Designing a minibinder against a Methylobacteriaceae transcription factor zinc-finger domain-containing protein

Target sequence: MSAPFCTDCGTEAAMMLGWEAVVSDPSLADARVWSCPVCRESWCRHDPISDRPIGTPAGEETRTARALLAERQIARIIAEALAQNPNASALADDRITGFTAALLGIERGHAAIEQLDLEQCRKLWHALHRASYADIVRHAQTYRPGKPTQSSLTEQGAAA

Starting binder: MSKLYELSFSELNKIDDFLDDFEDEIRSEGIDVVERVLVKRFGLDEDSARELAISKGREVLSR

Predicted complex (target, then binder):
């Protein structure tokens, strides 16, 4: 598979075991990771099932941001969705991806949390910090892809 | 006007971990006591402390 490029500096990463990299988590010592040879502190895991990188290598603050987004904000929003419909987690995930892509002005294929750089994580955190699942649903029902002009969140309440 | 944009994600993560220990207090007493603790312990401005306390309350109630 193609090596991912470091989120922080753009250098092609190298695959190694966690204990060979700066990965401090002992549960990952024998896991394969993609490590940036320039930043040294930037890495991401390799997914043995898909045989692809899990996102892009990133430093500790970006990895912390990605984890915080996934484990706090997104988890809360998904919990709100499941409270309405216990079978809705995949739909909720899809809607959150669309919200993220629109907020950041990127393609949906680039909107996975594990691919975001620090600035993107910051913007997403401030948007999701205040958002409910109802806001995410409203966006999904009103958003017009390809509309560039202003904050997509401020346009989401209007019929297009 | 809050200054949440000035916090690093490491700081936000530490605050969230700290507030996890206050779930029972948030449910029984509300967020005001943890808001005051955030100002005192983490040196947050009042607006940022208020926003984080409210956000934690929503997280706690979503469980």
């Amino acid at each position: 598979m193609s090596a991912p490029f470091c989120t922080d500096c753009g250098t092609e990463a190298a695959m190694m075991l966690g204990w060979e990299a700066v990965v401090s988590d002992p549960s990952l010592a024998d896991a394969r990771v993609w490590s940036c040879p320039v930043c040294r502190e930037s890495w991401c895991r390799h997914d043995p099932i898909s045989d692809r990188p899990i996102g892009t290598p990133a430093g500790e603050e970006t990895r912390t941001a990605r984890a915080l987004l996934a484990e706090r904000q997104i988890a809360r929003i998904i919990a709100e969705a499941l409270a309405q419909n216990p079978n809705a987690s995949a739909l909720a995930d899809d809607r959150i991806t669309g919200f993220t892509a629109a907020l950041l002005g990127i393609e949906r294929g680039h909107a996975a949390i594990e691919q975001l750089d620090l600035e993107q994580c910051r913007k997403l955190w401030h948007a999701l910090h205040r958002a409910s699942y109802a806001d995410i649903v409203r966006h999904a029902q009103t958003y017009r892809p390809g509309k560039p002009t202003q904050s997509s969140l401020t346009e989401q309440g209007a019929a297009a | 006007m809050s200054k949440l944009y000035e916090l690093s994600f490491s700081e936000l993560n530490k605050i969230d971990d700290f507030l996890d220990d206050f779930e029972d207090e948030i449910r029984s007493e509300g967020i005001d006591v943890v808001e005051r603790v955030l100002v005192k312990r983490f040196g947050l401005d009042e607006d940022s402390a208020r926003e984080l306390a409210i956000s934690k309350g929503r997280e706690v109630l979503s469980r």

All structures and effects on binding described here are computed predictions, not measurements.

The first candidate makes the binder mutations R58H and R63E, and predicted binding is weaker. In the starting design, R58 on helix 3 rests against target R76 and hydrogen-bonds to the backbone of target R130, while the terminal R63 sits near the like-charged target R72. The candidate has no reliable pose. Histidine may be too short to replace arginine's contacts, but the two mutations cannot be separated. The starting design remains the template, the best design so far.

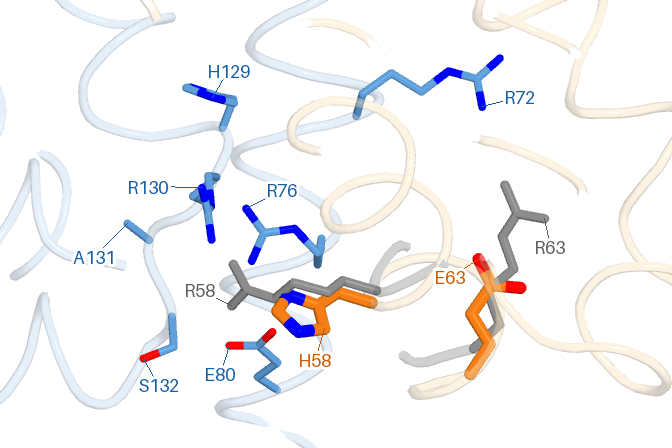
R58H and R63E with target R72, R76 and R130, with old side chains in gray, new ones in orange and target residues in blue. These views use one predicted model apiece and draw its polar contacts as dashes; the text follows the consensus of the predictions, so the two can differ.

S8T with D16E gives a predicted gain. On helix 1, D16 only grazes target L68 and R72, whereas E16 lies against R72 and forms a salt bridge with it, plausibly thanks to its extra methylene. Loop position 8 makes little contact as either residue, and binder S10 picks up a backbone hydrogen bond to target E61. The salt bridge is an appealing explanation, though neither mutation is tested alone. Both enter the template.

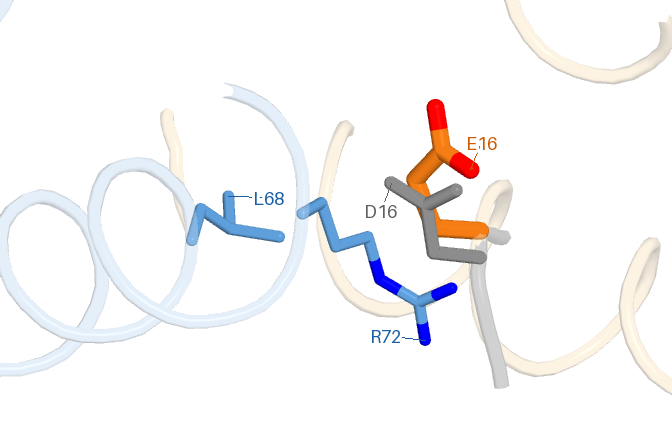
D16E beside target L68 and R72.

N13D produces a large predicted loss. N13, on helix 1, sits against target T64 and L68, and with aspartate the model cannot place the binder dependably. A charge may be costly next to the leucine in this template.

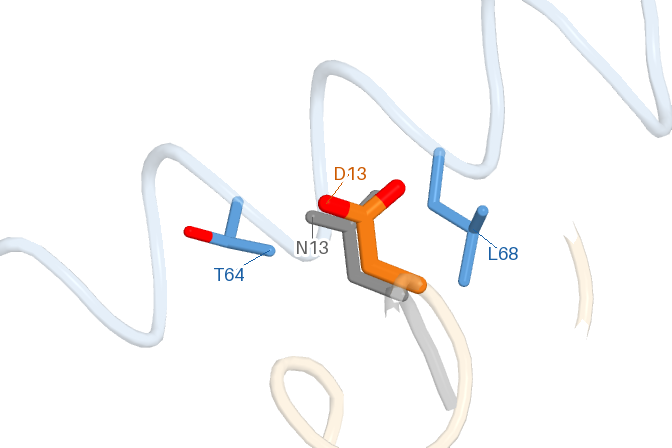
N13D beside target T64 and L68.

With L7A and E59D, predicted binding is much weaker. Loop residue L7 hydrogen-bonds through its backbone to target R122, and E59 on helix 3 leans on target R72 and forms a salt bridge with it. No trustworthy pose remains. Alanine keeps the backbone but might support the loop less well, and aspartate keeps the charge but has less reach. Either could be responsible.

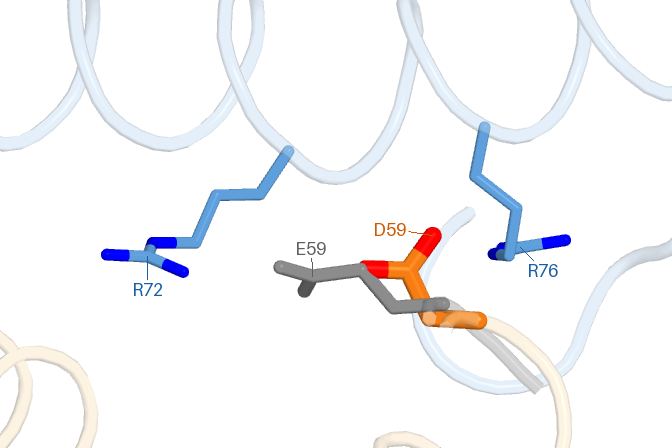
E59D laid onto the template's pose, with target R72 and R76.

L4M leads to a large predicted loss. In this template, loop residue L4 only brushes target W125, H126 and H129, yet methionine leaves the binding mode uncertain. Such light contacts do not explain the size of the effect.

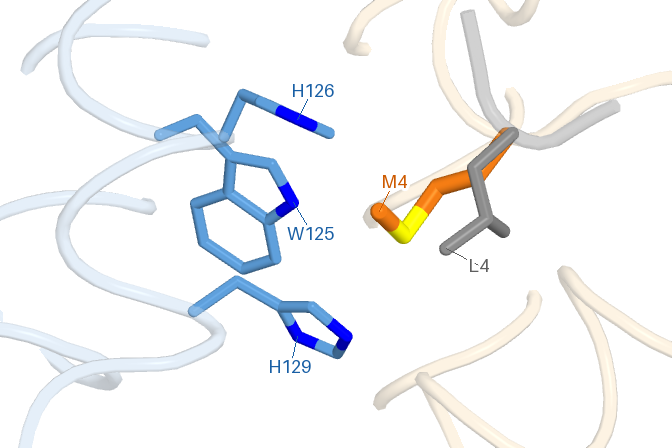
L4M near target W125, H126 and H129.

Y5D makes predicted binding stronger. Y5, in the same loop, lies against target H126, while D5 hardly reaches it. Binder F9 and N13 also lose contact with target L68. Lost contacts do not account for a gain, but an acid may suit a surface this rich in arginine and histidine. D5 joins the template.

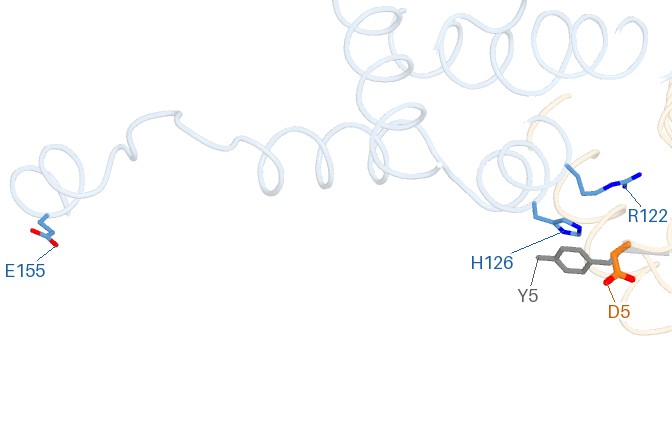
Y5D with target R122, H126 and E155.

K14E leaves predicted binding essentially unchanged. Neither lysine nor glutamate at this helix 1 position makes lasting contact with the target, which fits the indifference to a charge reversal. The template keeps K14.

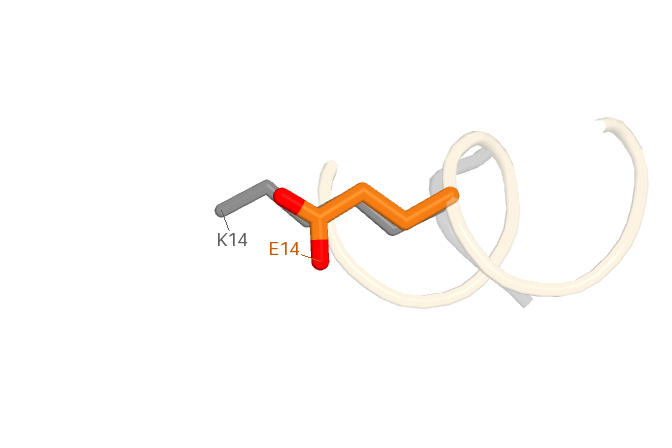
K14E, with no target residue close enough to draw.

Pairing N13D with K14E also makes no appreciable difference to the prediction. D13 rests on target T64 just as N13 does, and position 14 stays clear of the target. Why is N13D tolerated now? Since Y5D, position 13 no longer touches target L68, so the charge may be easier to accommodate, although K14E could also play a part. Neither mutation is kept.

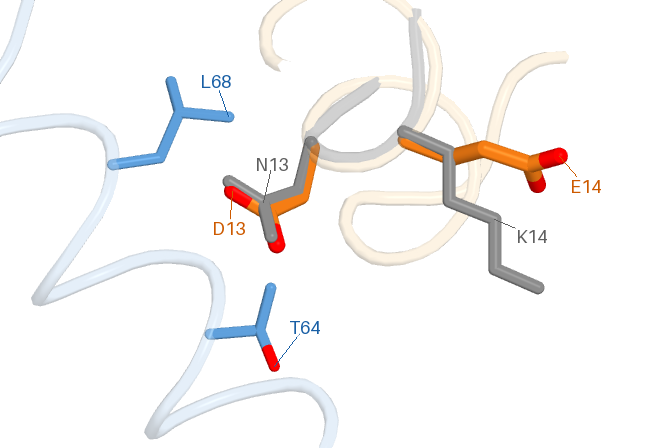
N13D and K14E, with target T64 and L68.

F9D with N13D brings a large predicted loss. F9, on helix 1, nestles among target A65, L118, C121, R122 and W125, and its backbone hydrogen-bonds to target E61. The candidate adopts a different pose, in which neither aspartate holds a contact with the target. Since N13D was just tolerated alongside K14E, suspicion falls on F9D, which would put a charge into a largely nonpolar pocket.

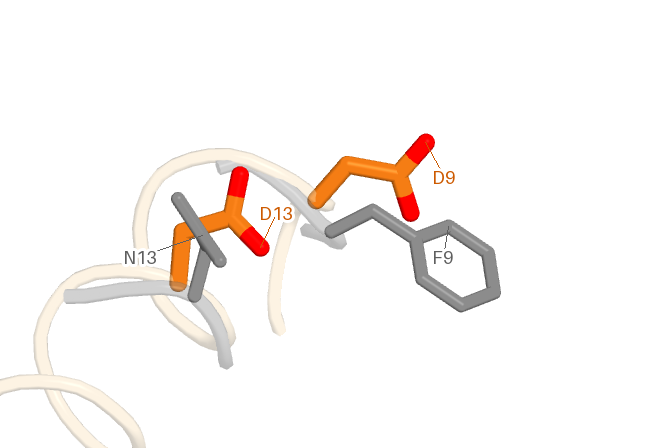
F9D and N13D, with the old binder laid onto the new pose and no target residue close enough to draw.

Predicted binding is weaker with S10H and S55Y. On helix 1, S10 hydrogen-bonds to target E61 through both backbone and side chain, whereas H10 merely skims target E61 and T64. On helix 3, Y55 keeps the serine's contact with target H129 and extends to R130. Binder N13 shifts from target T64 to L68. The lost hydrogen bonds may outweigh the added packing, but the tyrosine could itself be a poor fit.

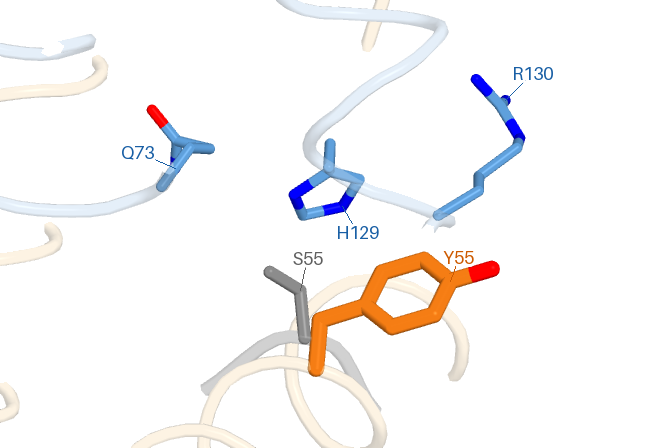
S55Y with target Q73, H129 and R130.

K3S with K14E yields a large predicted gain. Neither loop position 3 nor position 14 has a persistent target contact before or after, so direct contacts offer no explanation. Removing the lysines and adding an acid makes the binder more negative, which may suit the basic target surface. K14E alone was neutral, pointing to K3S or to the combination. Both are carried into the template.

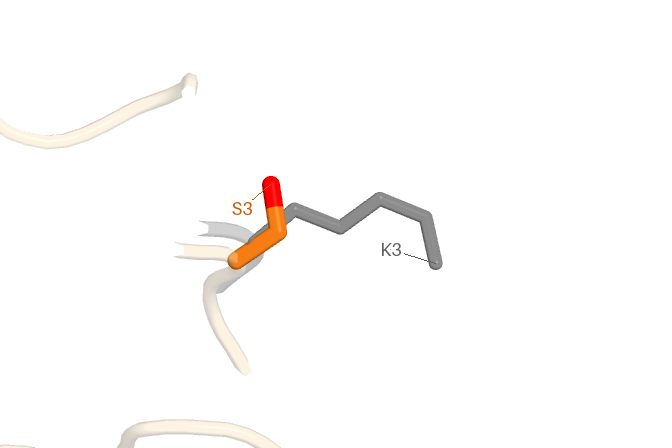
K3S, with no target residue close enough to draw.

L4N with F9M causes a large predicted loss. In the current template, L4 lies against target W125 and F9 occupies its pocket beside that same tryptophan. The model finds no convincing pose for the candidate. Asparagine is polar and methionine lacks a flat, rigid ring, so either could undermine this nonpolar cluster.

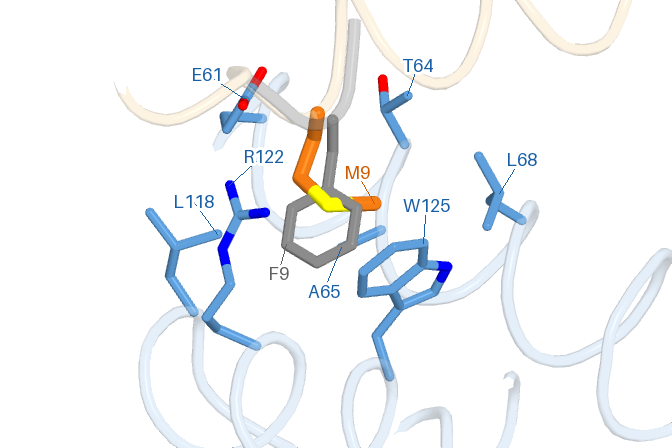
F9M laid onto the template's pose, with target residues including A65, L118, R122 and W125.

Predicted binding is much weaker with L4Q. Leucine's contact with target W125 gives way to an uncertain pose. Polarity cannot be the whole story, because nonpolar methionine also fared badly here. Leucine's branched shape may matter, perhaps by organizing the loop as well as by meeting the tryptophan.

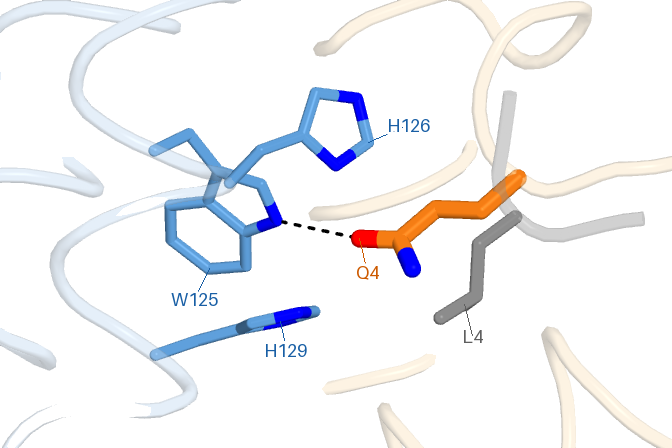
L4Q near target W125, H126 and H129.

F9L results in a large predicted loss. Phenylalanine spans the pocket from target A65 to W125, while the leucine candidate cannot be placed with confidence. Being hydrophobic is apparently not enough, and the pocket probably needs the ring's size and flat shape.

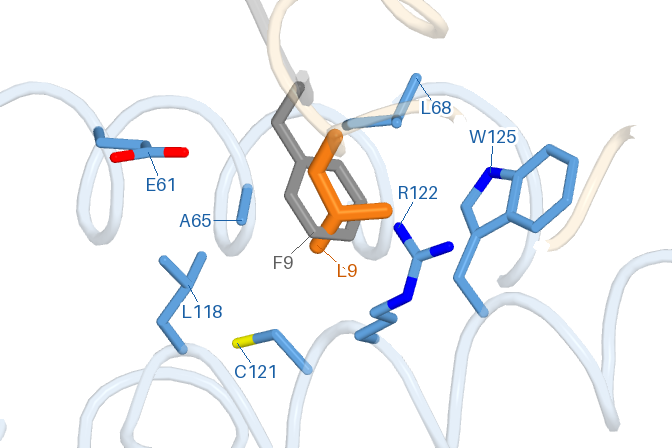
F9L among target residues including A65, L118, C121, R122 and W125.

For F9Y with D20S, predicted binding is much weaker. Tyrosine adds a hydroxyl to the ring in the pocket, and serine removes the helix 1 acid that forms a salt bridge with target R72. No dependable pose emerges, and this pair alone cannot show which change matters.

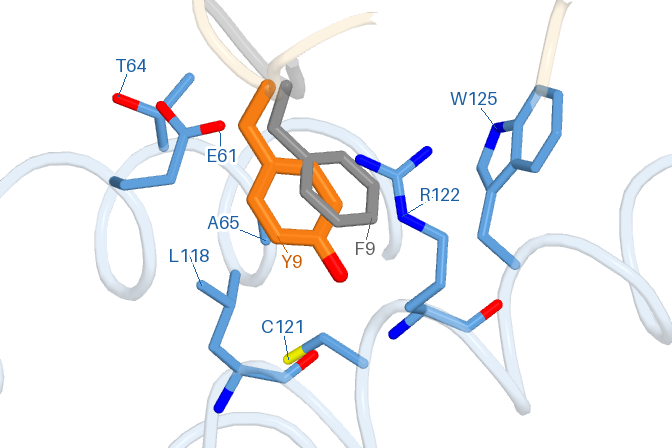
F9Y laid onto the template's pose, with target residues including A65, L118, C121 and W125.

F9Y by itself gives a large predicted loss. Even with D20 retained, the model no longer settles on a pose. The hydroxyl may crowd the pocket formed by target A65, L118, C121, R122 and W125, or be buried without a partner. Tyrosine is thus enough to account for the previous result, leaving the effect of D20S unknown.

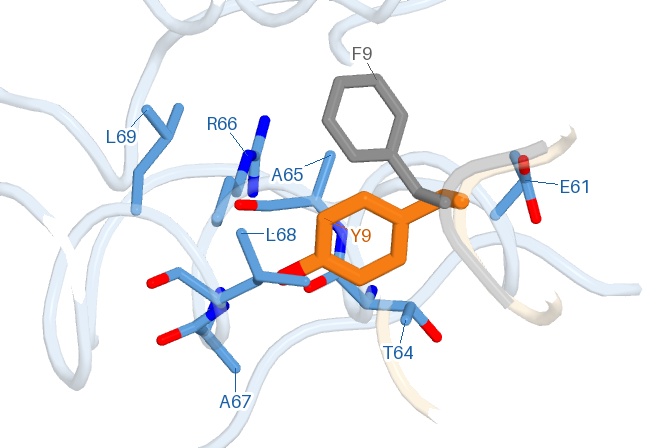
F9Y laid onto the template's pose, with target residues including E61, T64, A65 and L68.

The best design overall carries K3S, Y5D, S8T, K14E and D16E. Its predicted binding is much stronger than that of the starting design, and its interface is modelled with confidence.

Final binder: MSSLDELTFSELNEIEDFLDDFEDEIRSEGIDVVERVLVKRFGLDEDSARELAISKGREVLSR

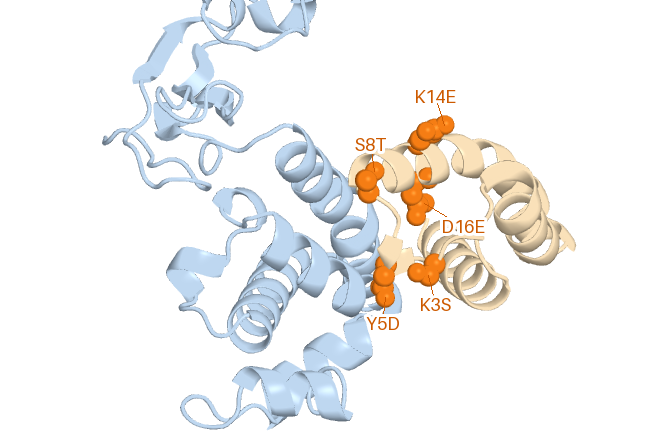
The final complex, with the target in pale blue, the binder in pale orange and side chains that differ from the start as orange spheres.

The predictions favor phenylalanine at binder position 9, in the pocket of target A65, L118, C121, R122 and W125, with leucines at binder positions 4 and 12 also against W125. Around this core, the binder's L7 backbone bonds to target R122, a small polar S10 bonds to target E61, and D5 bonds to target H126 in the final model.

The target's arginines appear to want acids. Binder E16, D17, D20 and E59 gather around target R72, while binder E51 pairs with target R130. Binder S55 and R58 bond to the backbone of target H129 and R130, respectively. The predictions also favor dropping the lysines at binder positions 3 and 14 together.

Above all, they argue against replacing F9 or L4, even conservatively. N13D is risky because its effect depends on context, and shortening E59, enlarging S10 or replacing R58 deserves caution, although each was tried only alongside another mutation.